A minibinder against a Stenotrophomonas transcriptional regulatory protein

An arginine projecting from a helix, with more arginines on one side and a patch of valines on the other, marked this site on a transcriptional regulatory protein from Stenotrophomonas. The structures and binding outcomes described here were all computed, and none was measured.

Target sequence: MAFTERRCRICGCTELQACRGGCSWIDKDLCSSCGEAASHTAPVIMGQRLLIAGSSIKLSRTEAVVMQVLVAAPDRLVEVDALHAAMYPGSKPPSRESNVLQVLVSRVRRKLAAAGHKHAIETIRLRGYRFVMPQGGAA

Starting binder sequence: MSDYEEYLYSDDDFWEYAMDPIDEFMEENGIDDDFPQDSEQIELLRRHIQRLRRRYIRKFRAA

The binder had 63 residues. Its second helix paired Asp12, Asp20 and Asp23 with the target's Arg109, Arg110 and Arg107, respectively, while Trp15, Met19 and Ile22 lay against the same target helix. The following loop reached the target's Ser60, Thr62 and Tyr88, and the third helix covered the region from Pro94 to Val100. Throughout, residues numbered 60 or higher belong to the target, and lower numbers to the binder.

With D34R and F35Y, the binder was predicted to bind worse than the starting design. In the loop, Asp34 had hydrogen-bonded to the target's Ser60 and Thr62, whereas arginine only grazed Thr62. Phe35 had rested against Thr62 and Met87, and tyrosine found no lasting partner. A new contact between binder Met1 and Leu126 apparently could not make up for the loosened loop.

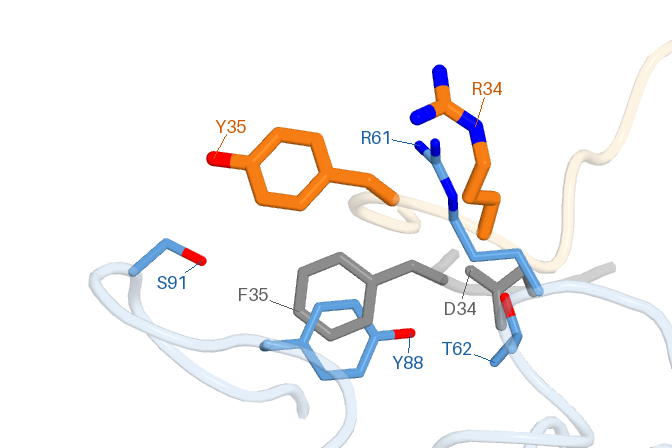
D34R and F35Y near target Arg61, Thr62, Tyr88 and Ser91, with the old binder laid onto the new pose, old side chains gray, new ones orange and target residues blue. Throughout, dashed lines are the polar contacts of just the one model drawn; only those that persist from model to model count as bonds in the text.

The S10A and D12E variant was predicted to bind about as well as the start. In the first helix, Ser10 had brushed the target's Thr123, and alanine settled against Arg125. Glu12 kept the salt bridge to Arg109, suggesting room for a longer acid there. Neither substitution was kept.

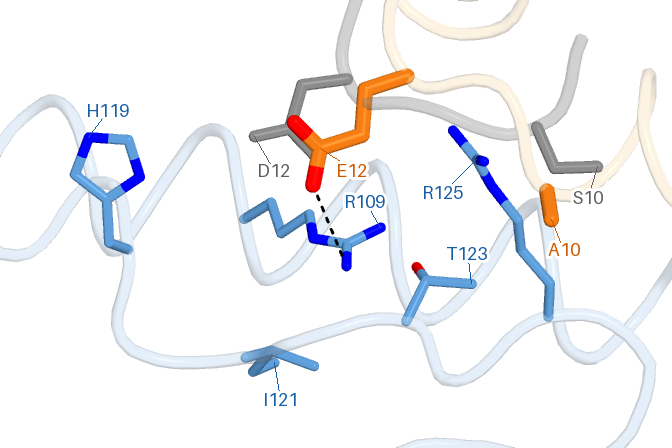
S10A and D12E beside target Arg109, Thr123 and Arg125.

For the E16S and I42K variant, predicted binding deteriorated, and the binder could not be placed reliably. Glu16 had made no steady contact, but Ile42, in the third helix, had nestled among the target's Pro94, Ser98 and Val100. A charge in that partly nonpolar patch was the likelier cause, although it was not tested alone.

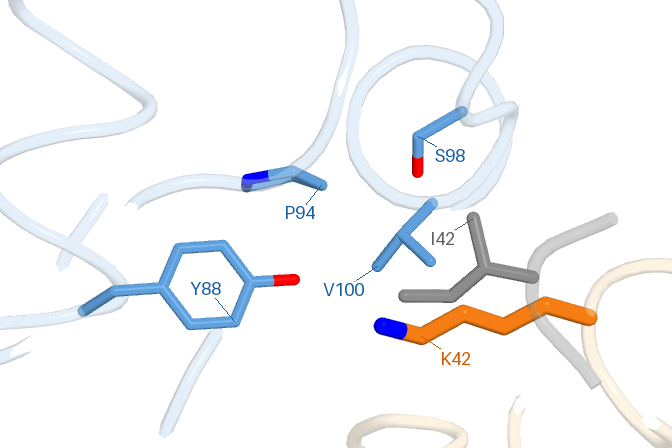
I42K with target Tyr88, Pro94, Ser98 and Val100.

The M19Q and I49H variant's modelled engagement with the target faded. Glutamine preserved the methionine's packing against the target's Ser106 and Arg110 and added hydrogen bonding to Ser106. In the third helix, histidine only skimmed Asn99, where Ile49 had packed. Polar groups must shed water to enter an interface, and the new bonding may not have repaid that cost and the lost packing.

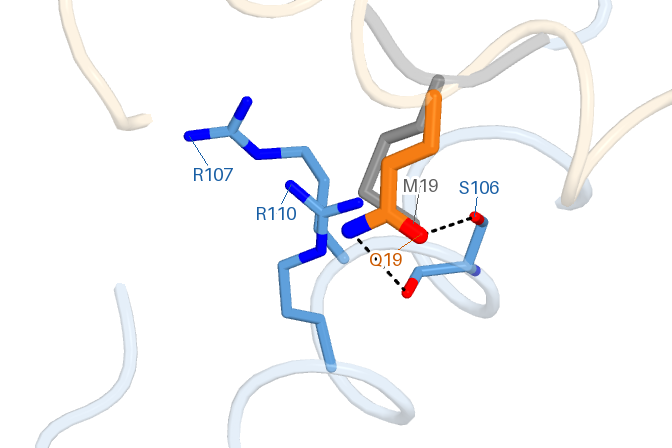
M19Q beside target Ser106, Arg107 and Arg110.

Under D3E and P36D, the computed interface became neither stronger nor weaker. Position 3 had no stable contact either way. Pro36 had used its backbone to hydrogen-bond to the target's Tyr88, whereas aspartate formed a salt bridge with Arg61. The pose shifted, and binder Asp34 left Ser60 and Thr62 for Arg61, so gains and losses may have cancelled. The start remained the current lead.

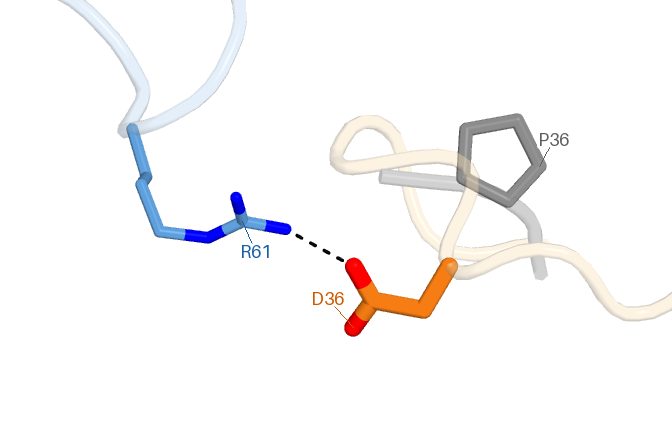
P36D and target Arg61, with the old binder superimposed on the new pose.

Introduced together, D12M and I49Y severely impaired predicted binding, and no dependable pose emerged. Methionine could not replace Asp12's salt bridge to the target's Arg109, and tyrosine was a bulky replacement for the isoleucine lying against Asn99. Either could have been responsible.

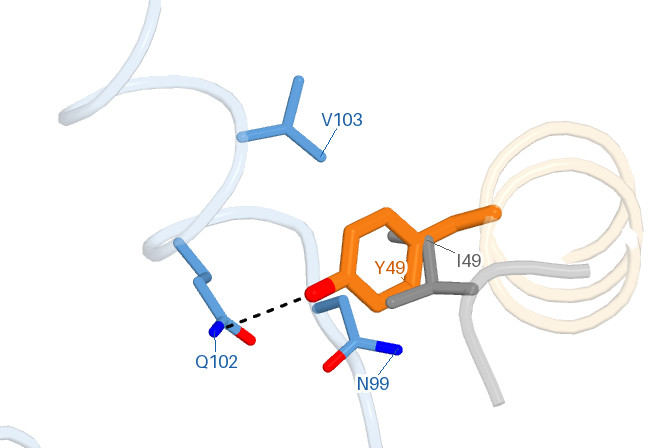
I49Y near target Asn99, Gln102 and Val103.

With E6R and Q37G, the binder was expected to bind about equally well. Glu6, in the first helix, had only brushed the target's Arg125 and Leu126, and arginine held no contact. Glycine gave up most of Gln37's packing against Tyr88, and binder Phe35 slipped off Thr62 and Met87. Those particular loop contacts seemed dispensable, but the variant was not adopted.

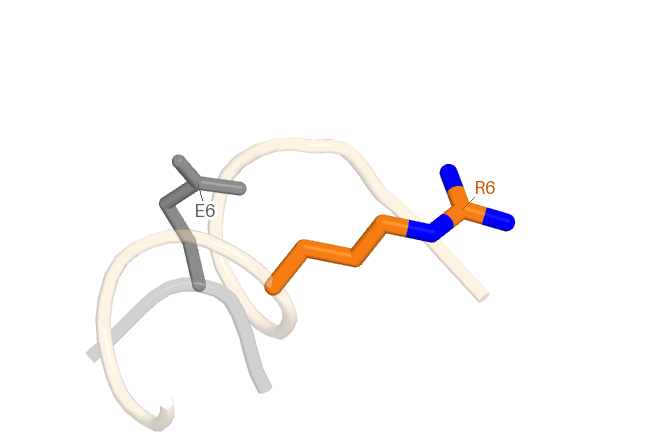
E6R, with the old binder laid onto the new pose and no target residue near enough to draw.

The W15K and F35E variant was predicted to bind far worse, and its position on the target was left uncertain. Trp15 had leaned on the target's Gln102, and Phe35 on Thr62 and Met87. Exchanging both aromatic side chains for charged ones probably removed surface needed for docking, or for the binder's own packing.

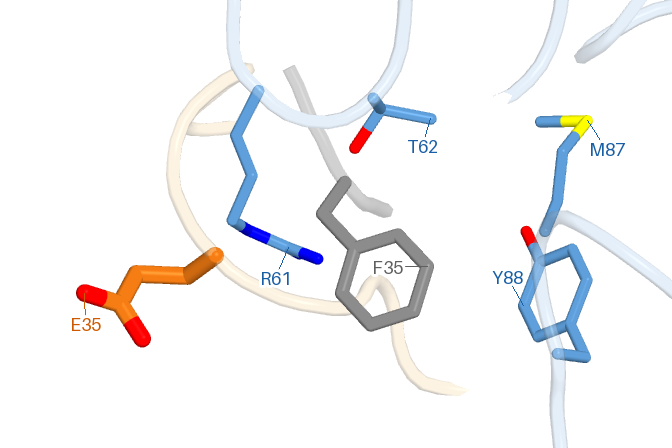
F35E near target Arg61, Thr62, Met87 and Tyr88, with the variant laid onto the earlier pose.

For the W15S and D20T variant, computed binding deteriorated, again without a trustworthy pose. Serine was presumably too small to cover the target's Gln102 as tryptophan had, and threonine lacked the charge that paired Asp20 with Arg110. These losses from the second helix could not be weighed separately.

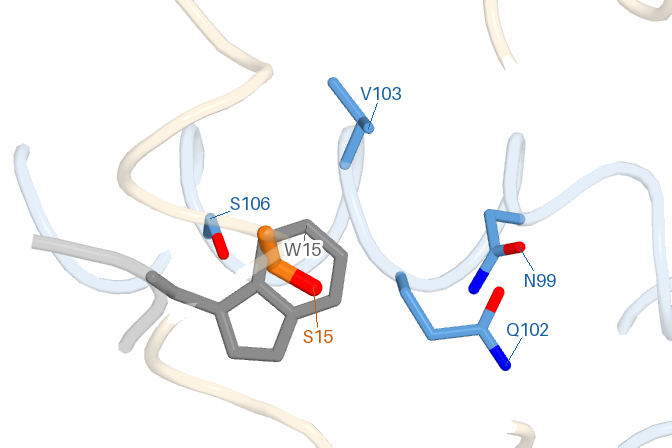
W15S with target Asn99, Gln102, Val103 and Ser106.

The Y9R, S10D and P36D variant's predicted engagement intensified greatly. Where Ser10 had hardly reached the target's Thr123, aspartate lay against Arg125 and hydrogen-bonded to the Leu126 backbone, while the backbone of binder Tyr7 bonded to Arg125. Asp36 again exchanged the Tyr88 bond for a salt bridge to Arg61. Arg9 replaced an unengaged tyrosine but sat near the like-charged Arg96. Since P36D had brought no net gain alongside D3E, the first helix plausibly mattered, though no substitution was isolated. All three entered the current lead, in which binder Phe35 had left Thr62 and lay on Val100, Val103 and Leu104.

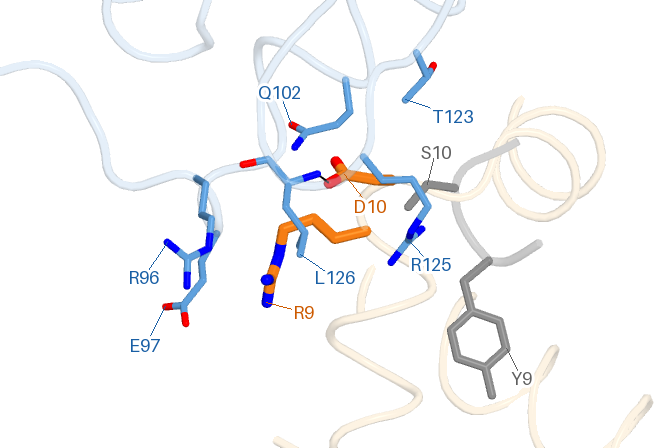
Y9R and S10D among target Arg96, Glu97, Gln102, Thr123, Arg125 and Leu126.

Under D10Q and D33W, the modelled interface became weaker than the current lead's. Gln10 kept the contacts with the target's Arg125 and Leu126, but without a negative charge. In the loop, Asp33 had bonded to Ser60 and formed a salt bridge with Arg107. Tryptophan instead lay against Val103 and Arg107, and binder Asp23 lost its own bridge to that arginine. Poorer charge pairing was a plausible cause.

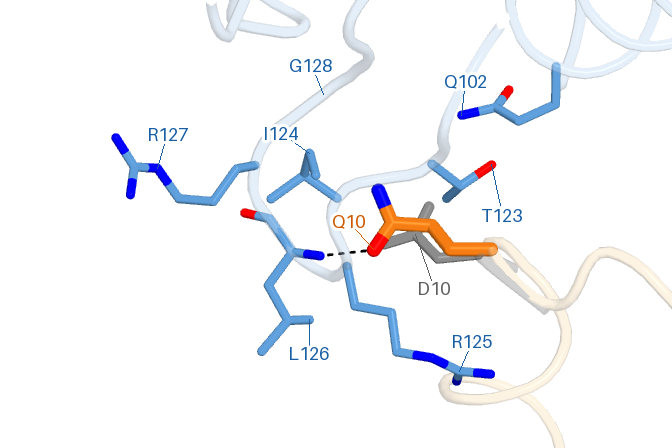
D10Q beside target Gln102 and the stretch from Thr123 to Gly128.

When introduced into the current lead, D23A and D34T had no appreciable effect on predicted binding and were not kept. Alanine gave up Asp23's salt bridges to the target's Arg107 and Arg110, though binder Asp33 gained packing against Arg107 and perhaps compensated. Thr34 lost the aspartate's bond to the Arg61 backbone but retained its own backbone bond to Thr62.

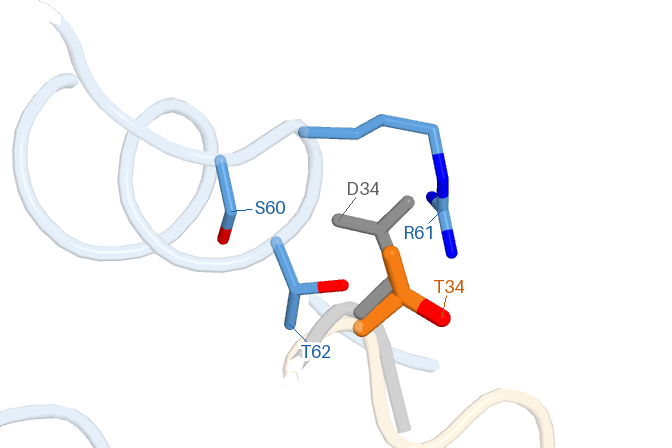
D34T beside target Ser60, Arg61 and Thr62.

With D33N and D34E, the binder was predicted to bind about as well as the current lead, which stayed in place. Asn33 merely rested against the target's Arg107, losing the salt bridge but also the unfavorable charge near Glu63. Glu34 extended the hydrogen bonding around Arg61 and Thr62, with no net benefit to the pair.

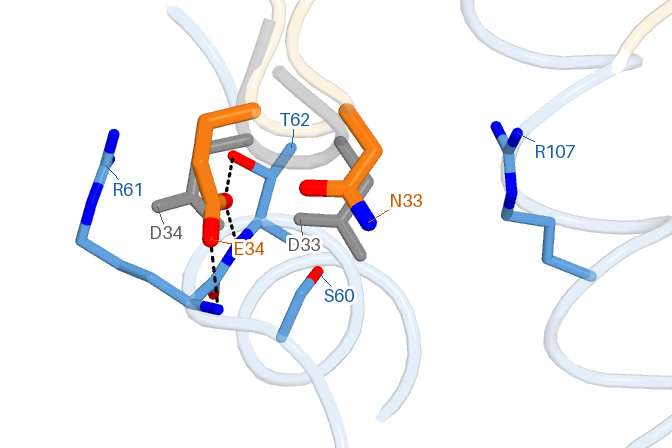
D33N and D34E with target Ser60, Arg61, Thr62 and Arg107.

The D11S, D23L and D34G variant bound worse in the prediction. Ser11 lost a glancing loop contact with the target's Arg125, and Leu23 replaced salt bridges with packing against Arg107. Gly34 lost the hydrogen bonds to both Arg61 and Thr62. Because alanine at 23 and threonine at 34 had been tolerated together, a more flexible, detached loop was a reasonable suspect.

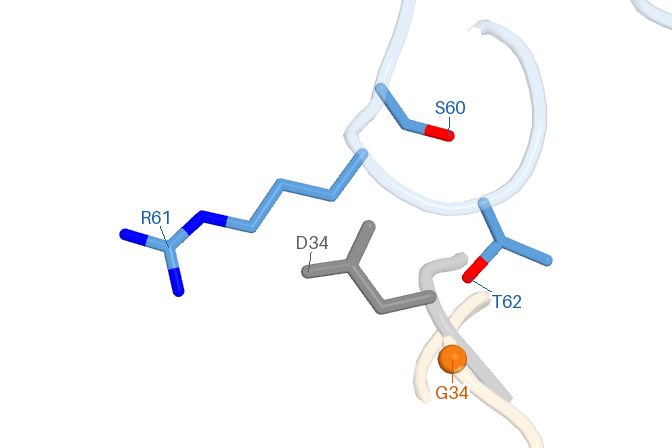
D34G next to target Ser60, Arg61 and Thr62.

For the D10Y, F35I and I42A variant, predicted binding deteriorated sharply. Tyr10 spread across the target's Val80, Thr123, Arg125 and Leu126 but lost the bond to the Leu126 backbone. Ile35 abandoned Val100, Val103 and Leu104, Ala42 no longer reached Val100, and binder Asp34 lost its bonds to Arg61 and Thr62. Uncovering the hydrophobic patch probably contributed heavily.

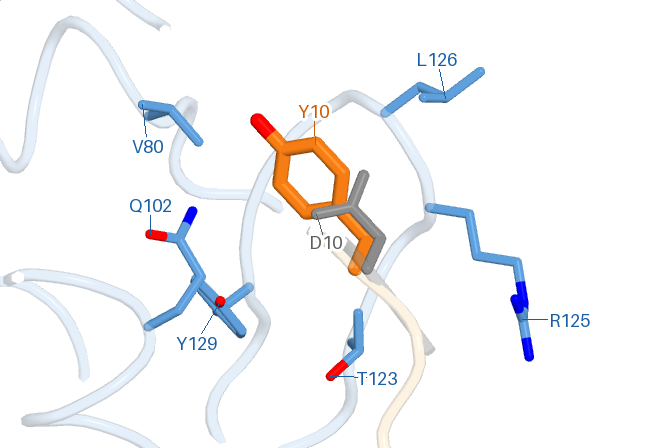
D10Y among target Val80, Thr123, Arg125, Leu126 and Tyr129.

The M19L and D33P variant's computed engagement intensified, and it became the current lead. Leu19 touched the same target residues as methionine, Ser106, Arg107 and Arg110, so its contacts explained little. Pro33 gave up the Arg107 salt bridge and Ser60 bond but removed the charge near Glu63, and neighboring Asp34 gained hydrogen bonding and packing with Thr62. Proline may have held the loop in a favorable shape.

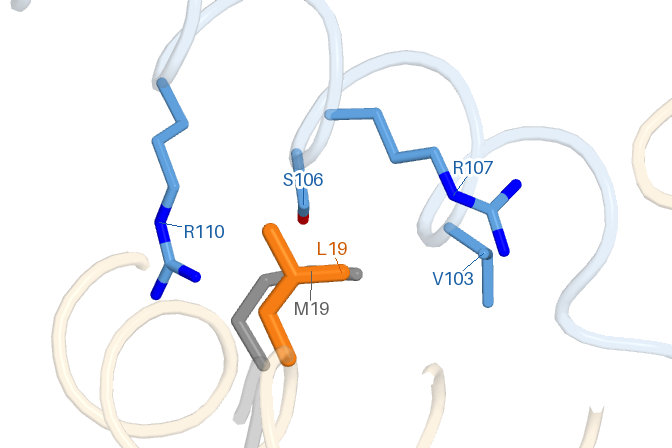
M19L against target Val103, Ser106, Arg107 and Arg110.

Under D12E and F35I, the predicted interface became weaker. Glu12 kept the interactions with the target's Arg109 and Thr123 and added to them. Ile35, however, lost the phenylalanine's hold on the hydrophobic patch and its backbone bond to Tyr88, and binder Asp36 parted from Arg61. As D12E had been tolerated earlier, the shorter, branched side chain at 35 was the likelier cause.

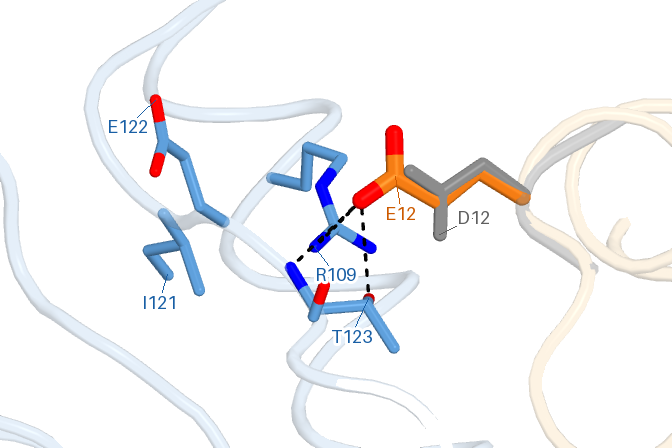
D12E with target Arg109, Ile121, Glu122 and Thr123.

Introduced together, D23E and R53M improved predicted binding, and both were kept. Glu23 maintained the salt bridge to the target's Arg107 with a longer reach. In the third helix, Arg53 had hydrogen-bonded to Asn99, which methionine scarcely touched. Binder Arg9 now bonded to Asn99 and the Arg96 backbone, and Asp10 settled against Thr123. Removing Arg53 may have made room for Arg9, although glutamate could also have helped.

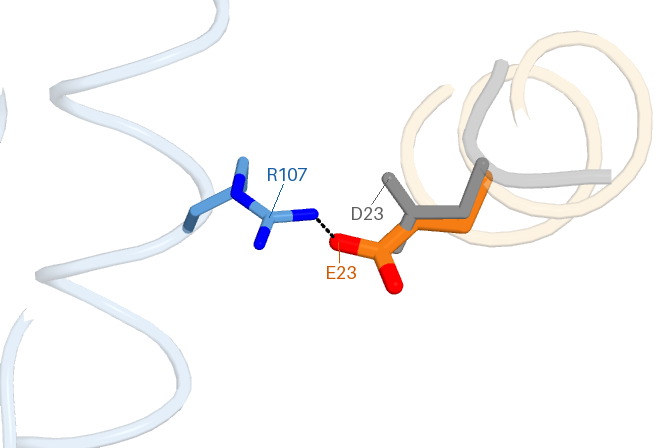
D23E beside target Arg107.

That variant was the best overall, carrying Y9R, S10D, M19L, D23E, D33P, P36D and R53M. It was predicted to bind far better than the start, with a confidently modelled interface.

Final binder sequence: MSDYEEYLRDDDDFWEYALDPIEEFMEENGIDPDFDQDSEQIELLRRHIQRLMRRYIRKFRAA

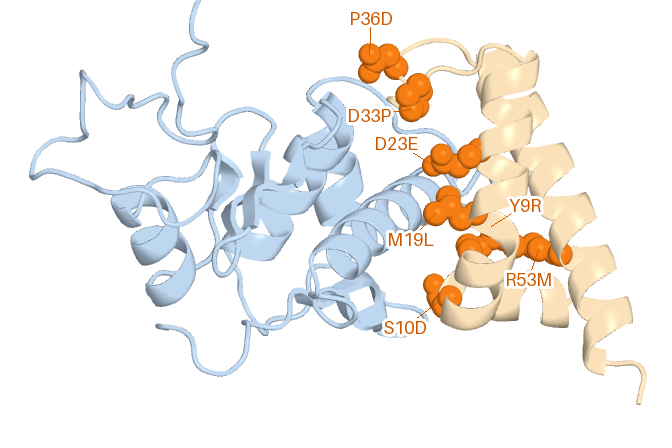
The final complex, with the target pale blue, the binder pale orange and side chains that differ from the start shown as orange spheres.

The predictions favored a binder that met this target's arginines with acids and covered the nonpolar surface between them. Binder positions 12, 20, 23 and 36 supplied acids for Arg109, Arg110, Arg107 and Arg61, respectively, although the acid at 23 was dispensable in one variant. Asp10 held the edge at Arg125 and Leu126, with Arg9 bonding nearby. Position 34 suited aspartate, and tolerated glutamate or threonine, all of which kept the loop bonded to Thr62. Proline beside it at 33 accompanied a predicted gain.

For packing, the predictions favored phenylalanine at 35 over Val100, Val103 and Leu104, tryptophan at 15, leucine at 19 and isoleucine at 42 and 49. They argued against charged or smaller residues at 15, 35 and 42, tyrosine at 35, polar rings at 49, and arginine or glycine at 34. Because substitutions always came in groups, these preferences remained inferences, but added contacts elsewhere repeatedly failed to rescue predicted binding when that packing was given up.